Side-chain substitutions in a nanobody against ApaG

The target is the bacterial protein ApaG: MAADHEYSATTRSIMVAVRPFYVDDQSSPEDGQFVFAYRIRIENHGDETVQLRARHWRIIDGLGRLQEVRGAGVVGEQPVLAPGESFEYTSGAPLTTPSGIMGGSYQMESAGGETFEVQIPTFSLDSPHATHTIN

The starting nanobody, numbered sequentially rather than by an antibody scheme, is: EVQLVESGGGLVQPGGSLTLSCAASGSIFSLSTLAWYRQAPGKKRELVAGIDILGTPRYADSVKGRFTISRDNAKNSVYLQMNSLRAEDTAVYYCAVIDPNEGDPSHWGQGTLVTVSS

Predicted starting complex, target first:
């Protein structure tokens, strides 16, 4: 039985779906290593070709510490999406806490050269080692 | 500090095969997306294949069906099996590490030359 936690958001007809997972066999809780993965699907439901140019992540760990990540592309690519096309990738999210929250945006460029941001839905990173508030 | 050392390049006939290996230092290797890039003379460095932390591969269209990427986290190694080689595969091949949440490689190997000629 698979638990399927998919988060989604749509910006200007660009849909972003995220499925986060805890990666038990690559984690080491005794060493404070909690590895998560997230599978992203980006679908262009609009009528213009767009290209993903950059990403911006906001990552908040279980202690409330914010990490921001900005840079070109995703997983070594800047995918071009014609109308009806999609792109899917998986990346890791290592934390030093057993839980966290992620969200952010992609910078897209339209065929006409306009740049705009597409929202990545905010999603939680949960592991079996997470304790909600320790009183 | 991550250090990447490629090996396995050389001269091979069209239709031949080579296996490239890349050994890495550091425990972060298992947490990263690993990739092979190549650069032919006068061309931009291009992604050939990537493999994520779950072991899922991705290939450039020009190599699909001919190349296979794999990783062995116990040996801190990534491999590229290249079959049915063509003259256009001639390039310097680079191993790369893409850190978690990153889009660009953070570390590169020195490169290994693959020459495909009759």
């Amino acid at each position: 039985m698979a638990a399927d936690h998919e988060y989604s958001a749509t910006t200007r007809s660009i849909m972003v779906a995220v499925r986060p997972f805890y990666v038990d066999d690559q984690s080491s809780p005794e060493d404070g290593q909690f590895v998560f993965a997230y599978r992203i699907r980006i679908e262009n439901h609009g009528d213009e070709t767009v290209q993903l140019r950059a990403r911006h992540w906001r990552i908040i760990d279980g202690l409330g510490r914010l990490q921001e990540v900005r840079g070109a592309g995703v997983v070594g690519e800047q995918p071009v999406l014609a109308p009806g096309e999609s792109f899917e990738y998986t990346s890791g999210a290592p934390l030093t806490t057993p839980s966290g929250i992620m969200g952010g945006s992609y910078q897209m460029e339209s065929a006409g050269g306009e740049t705009f941001e597409v929202q990545i839905p905010t999603f939680s990173l949960d592991s079996p080692h997470a304790t909600h508030t320790i009183n | 500090e991550v250090q990447l050392v490629e090996s396995g390049g050389g001269l091979v006939q069209p239709g031949g095969s080579l296996t490239l290996s890349c050994a890495a230092s550091g425990s972060i290797f298992s947490l990263s997306t690993l990739a092979w890039y190549r650069q032919a003379p006068g061309k931009k460095r291009e992604l050939v294949a990537g493999i994520d932390i779950l072991g899922t591969p991705r290939y450039a269209d020009s190599v699909k069906g001919r190349f296979t990427i794999s990783r062995d986290n116990a040996k801190n190694s990534v491999y590229l099996q290249m079959n049915s080689l063509r003259a256009e595969d001639t390039a310097v091949y680079y191993c790369a590490v893409i850190d978690p949440n990153e889009g660009d490689p953070s570390h590169w190997g020195q490169g290994t030359l693959v020459t495909v000629s009759s």

Every structure and binding effect described here is a computed prediction, not a measurement.

With the starting binder as our reference, what binding do you expect from S to R at position 30, D to R at 52 and L to Q at 54?

Result: Predicted to be greatly impaired. In the reference, binder L54 rests against target T90, while binder S30 and D52 graze target Q26 and T90, respectively. The variant cannot be placed reliably. Added bulk, added positive charge and lost hydrophobic packing could each contribute.

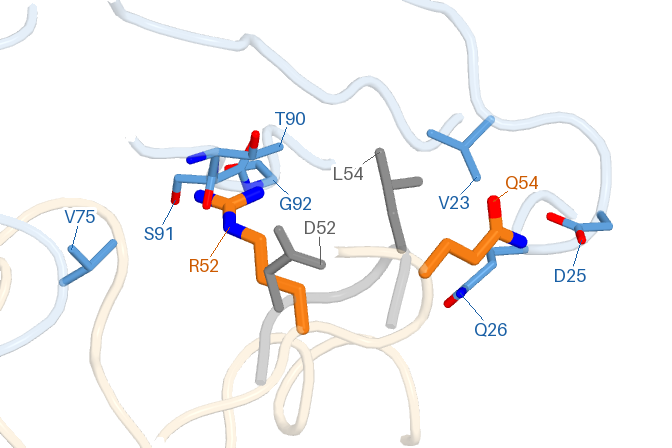
L to Q at 54 and D to R at 52, overlaid on the reference pose near target Q26 and T90, with old side chains gray, new ones orange and target residues blue. The close-ups each come from a single predicted structure, whose polar contacts are dashed; the text goes by what most predictions agree on, which may be fewer bonds.

What does D to E at position 52 do to the binder's affinity?

Result: Lowers it, by prediction. Binder D52, in CDR2, only brushes target T90, and the glutamate version has no dependable pose. Since the charge is unchanged, the extra length may be the trouble.

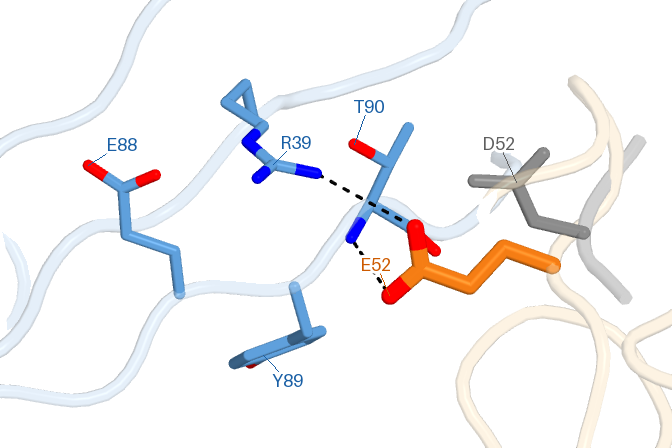
D to E at 52, with target R39, E88, Y89 and T90.

In your opinion, do I to L at position 53, I to N at 98 and E to G at 102 push affinity up or down?

Result: Down, as computed. The reference has a hydrogen bond from its I53 backbone to target Q26, packs I98 against target V75, and pairs E102 with target R55. The new contacts are uncertain, but asparagine is a poor hydrophobic partner and glycine cannot form a salt bridge, so either might matter.

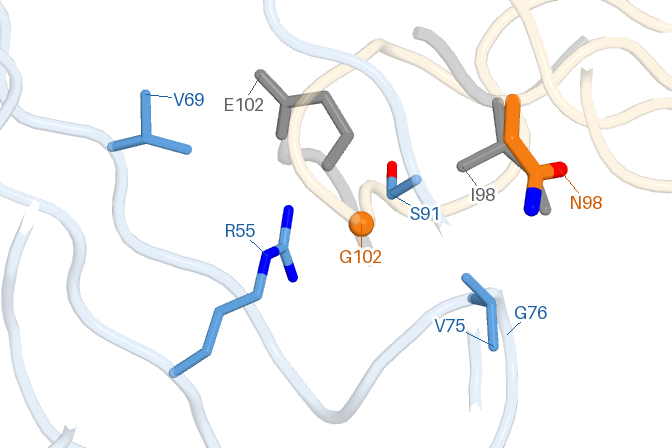
E to G at 102 and I to N at 98, with target R55 and V75.

Would a variant with S to G at position 30, N to P at 101 and G to E at 103 bind less well than the reference?

Result: No, it is predicted to bind about as well, and the reference stays. Binder N101 hydrogen-bonds to target Y38, lies against V69, and bonds through its backbone to R55, S91 and G92. Proline trades all this for packing against target I59.

Binder G103 offers just a backbone hydrogen bond to target G76. E103 keeps it and adds one to target V75, along with hydrogen bonds to Y38, W57 and Y89, packing against R55, V74, Y89 and S91, and a salt bridge to R55. Binder D104 also replaces E102 as a partner of target R55, while position 30 still just skims target Q26. The gains plausibly offset the losses.

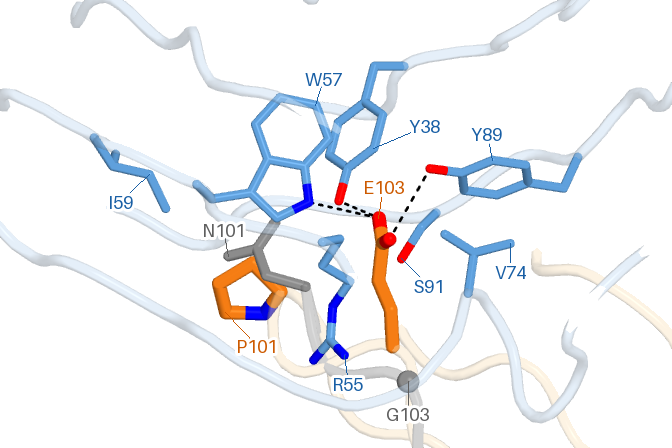
G to E at 103 and N to P at 101, with target Y38, R55, W57, I59 and Y89.

Can you tell me whether R to T at position 58, P to Y at 100 and E to W at 102 leave binding better or worse?

Result: Far worse, in the prediction. Binder R58 forms a salt bridge with target E77, leans on F87 and hydrogen-bonds to the E88 backbone. Binder P100 sits against target P94, and binder E102 pairs with target R55. No trustworthy pose emerges, perhaps because these charge pairs vanish as large rings enter CDR3.

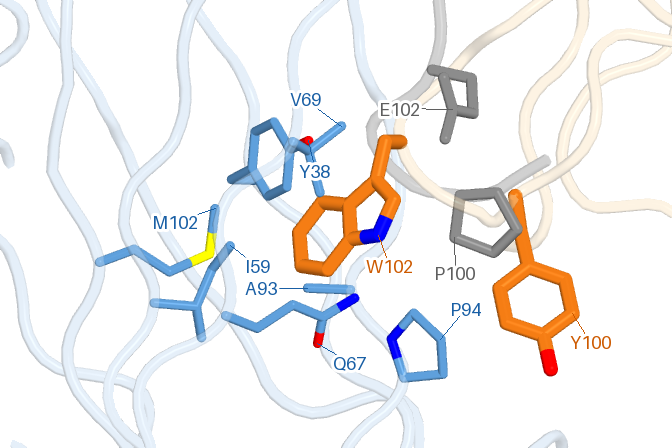
E to W at 102 and P to Y at 100, with target I59, V69 and P94.

Does G to V at position 103 make a binder that outperforms the reference?

Result: No, it is expected to underperform badly. Binder G103 bonds backbone to backbone with target G76, and the valine variant's placement is unresolved. Glutamate is tolerated here in round four, alongside other substitutions, so the difficulty may be valine's branched, nonpolar side chain rather than size alone.

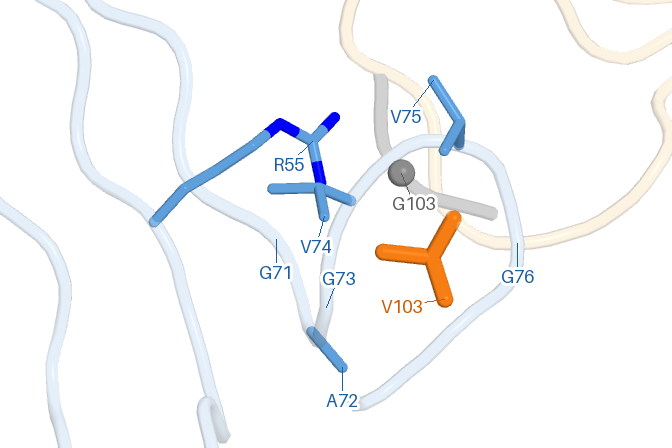
G to V at 103, with target R55, V74, V75 and G76.

What outcome do you expect from T to S at position 33, D to N at 52 and D to Q at 104?

Result: Modelled binding is severely impaired. Binder T33 and D52 make only glancing contact with target T90, as binder D104 does with target A72. The variant has no reliable pose, and such light contacts do not explain so large a loss.

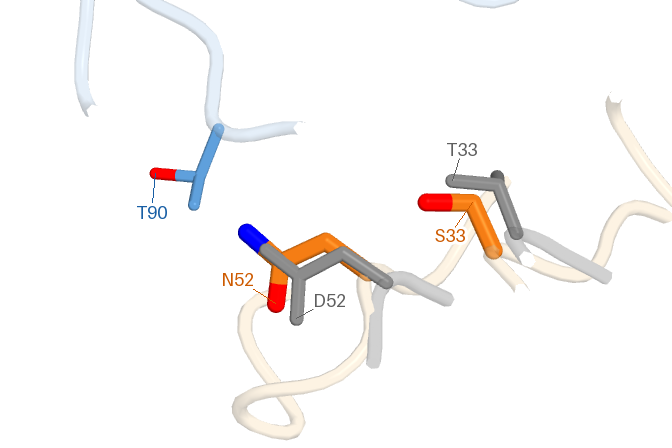
D to N at 52 and T to S at 33, with target T90.

What does R to Y at position 58 do to affinity?

Result: Lowers the predicted affinity. Tyrosine might in principle pack against target F87 as arginine does, but it has no positive charge for target E77. That is a plausible cause, though the new geometry is uncertain.

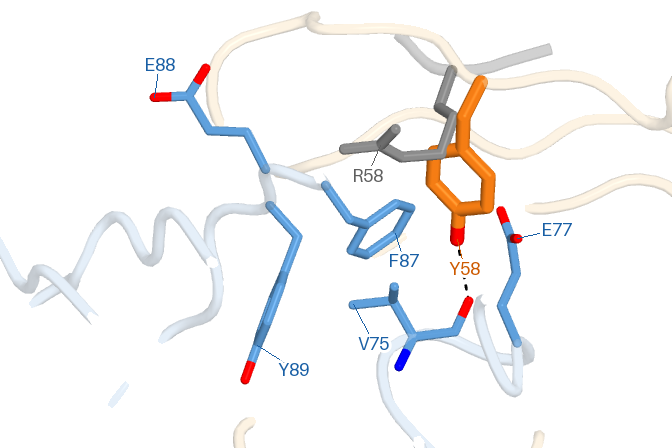
R to Y at 58, with target E77, F87 and E88.

Would you say N to S at position 101 pushes affinity up or down?

Result: Sharply down, as modelled. Serine is shorter than asparagine and may fail to reach target Y38 or V69, loosening the backbone bonds to target R55, S91 and G92. With no dependable pose, this remains an inference.

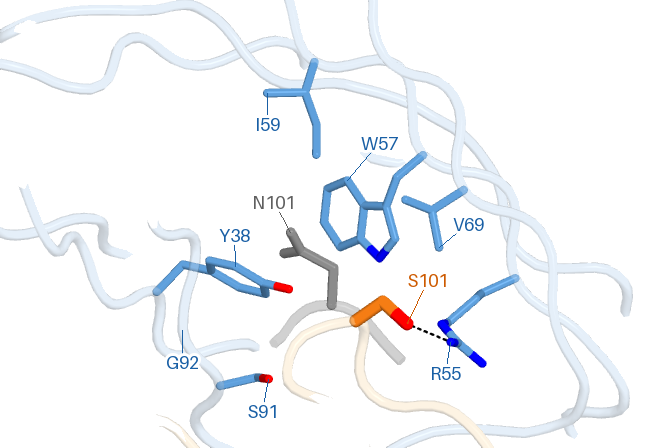
N to S at 101, with target Y38, V69, S91 and G92.

Would S to D at position 30, N to R at 101 and E to L at 102 make the nanobody bind less well?

Result: Yes, much less well by prediction, with no clear binding arrangement. Binder S30 has little contact with target Q26 to lose. However, arginine brings a long, charged chain to the site beside target Y38 and V69, and leucine cannot keep the salt bridge to target R55. The effects cannot be separated.

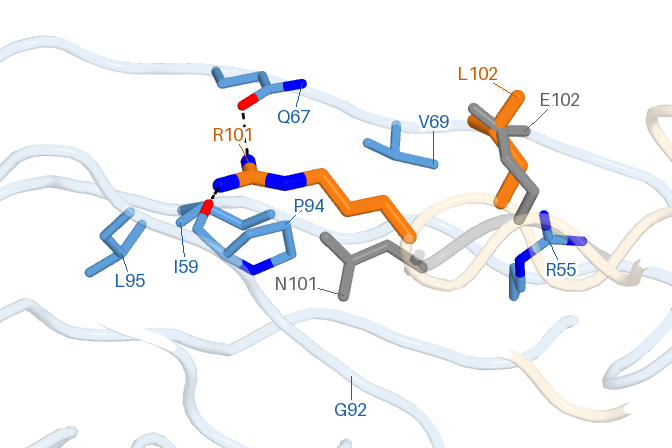
N to R at 101 and E to L at 102, with target R55, I59 and V69.

Is binding better or worse with S to L at position 30, I to Y at 53 and E to Y at 102?

Result: Computed to be far worse. Binder S30 and I53, both beside target Q26, become bulkier, and the charge facing target R55 disappears. Crowding or lost attraction could be responsible, but the variant's contacts cannot be established.

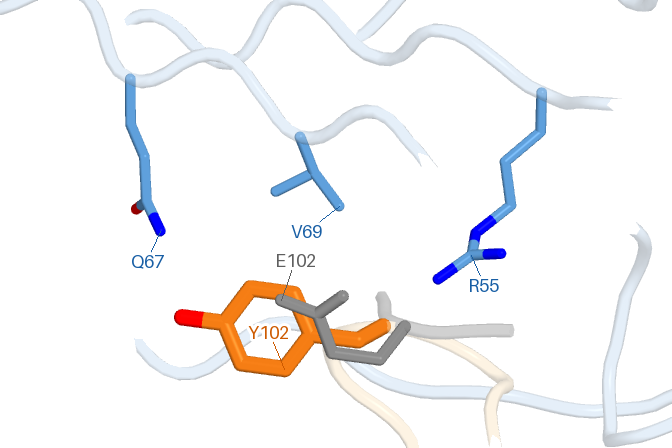
E to Y at 102, with target R55, Q67 and V69.

Does a variant with L to D at position 31, I to S at 53 and G to V at 103 outperform the reference?

Result: No, its predicted binding falls far short, and its pose is uncertain. In the reference, these positions meet target V35, Q26 and G76, respectively. Valine at 103 is very costly alone and may suffice as an explanation, though aspartate also seems ill suited to hydrophobic V35.

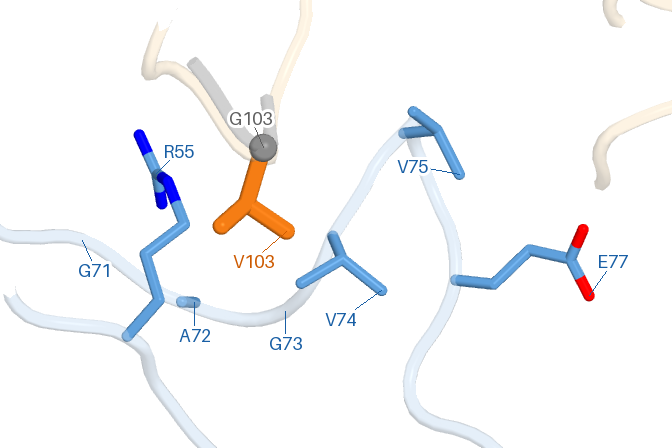
G to V at 103, overlaid on the reference pose near target R55, V74 and V75.

What binding outcome do you expect from N to W at position 101?

Result: Predicted to be greatly improved, and this variant becomes the reference. Tryptophan gives up the hydrogen bond to target Y38 but keeps the backbone bonds to R55, S91 and G92. Its ring packs against target I59, V69, A93, P94, L95 and M102, a hydrophobic patch that asparagine leaves mostly unused.

Elsewhere, binder F29 settles against target Q33, V35 and P94, while binder L31, L47 and E102 lose their contacts with target V35, E77 and R55, respectively. Burying more nonpolar surface probably outweighs those losses.

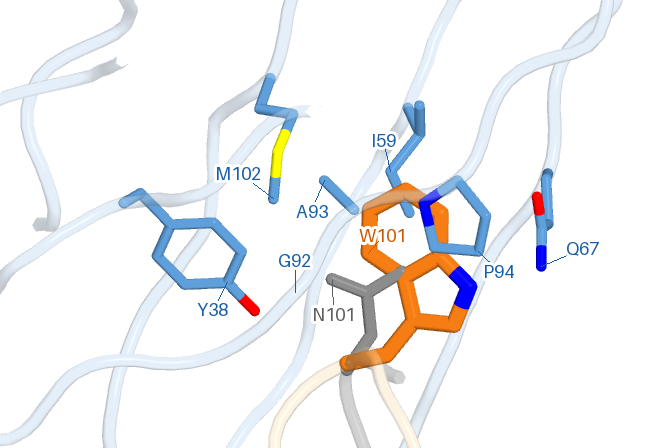
N to W at 101, with target Y38, I59, A93, P94 and M102.

What do L to I at position 31, W to N at 101 and D to E at 104 do to affinity?

Result: They raise it in the prediction, and all three carry forward into the new reference. Binder L31 has no steady contact beforehand, whereas I31 nestles against target Q26, V35 and P94. Binder D104 only brushes target G76, whereas E104 packs against target A72. Binder N101 surrenders the ring's packing and regains the hydrogen bond to target Y38.

The pose also shifts. Binder F29 loses its packing, binder L47 returns to target E77, and binder S30 and R58 gain hydrogen bonds to target Q26 and the E88 backbone, respectively. A better overall fit may compensate for the tryptophan, but no single substitution can take the credit.

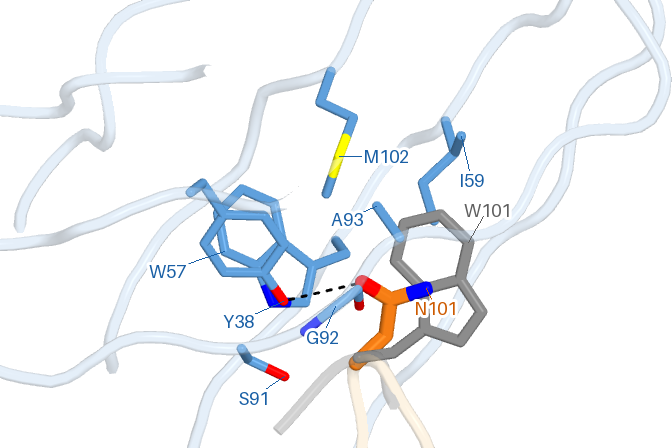
W to N at 101, with target Y38, I59, S91 and G92.

In your view, does R to H at position 58 push affinity up or down?

Result: Down, as computed, so the reference stands. Histidine touches target E77 but loses arginine's salt bridge to it, along with the packing on target F87 and the bond to the E88 backbone. Binder I53 gains packing against target T90, apparently too little to make up for a shorter, mostly neutral side chain at 58.

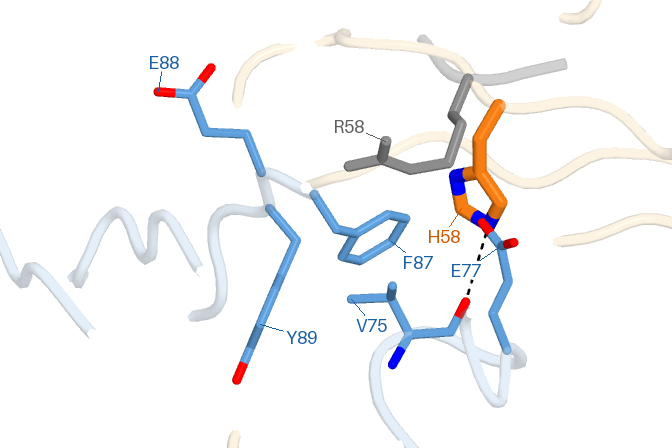
R to H at 58, with target E77, F87 and E88.

The best design overall comes from round fourteen. It differs from the start only by L to I at position 31 and D to E at 104, and is predicted to bind far better, with moderate confidence in its modelled interface.

Its sequence is: EVQLVESGGGLVQPGGSLTLSCAASGSIFSISTLAWYRQAPGKKRELVAGIDILGTPRYADSVKGRFTISRDNAKNSVYLQMNSLRAEDTAVYYCAVIDPNEGEPSHWGQGTLVTVSS

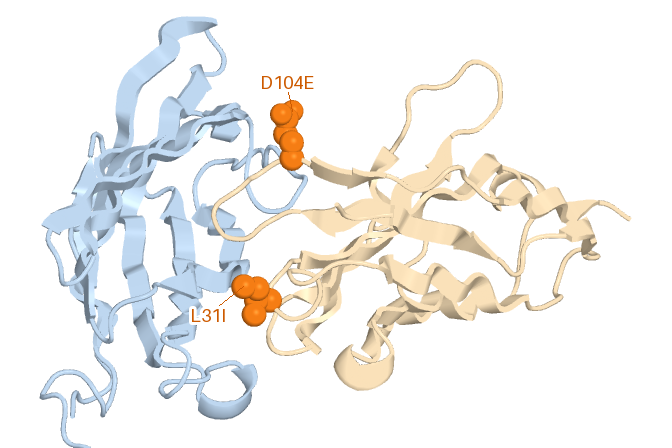
The whole final complex, with the target pale blue, the binder pale orange and the side chains that differ from the start as orange spheres.

So what does ApaG want from a binder? In CDR1, the predictions favor hydrophobic isoleucine at 31 against target Q26, V35 and P94, in combination with CDR3 glutamate at 104 against target A72. Binder S30 adds a hydrogen bond to target Q26. In CDR2, they favor a short aspartate at 52 beside target T90, leucine at 54 against target F21 and T90, and a long, positive arginine at 58 for target E77, F87 and E88. The binder's framework Y37 and L47 lend support at target G76 and E77.

In CDR3, they favor nonpolar I98 and P100 against target V75 and P94, and backbone hydrogen bonds from binder 101 and G103 to target G92 and G76. Position 101 can use asparagine to bond with target Y38 or tryptophan to cover the neighboring hydrophobic patch. Binder E102 pairs with target R55, although some variants fare well without that bridge.

The predictions argue against glutamate at 52, tyrosine or histidine at 58, serine at 101 and valine at 103, each unfavorable alone. Replacing E102 also looks risky, though that evidence comes only from combined substitutions.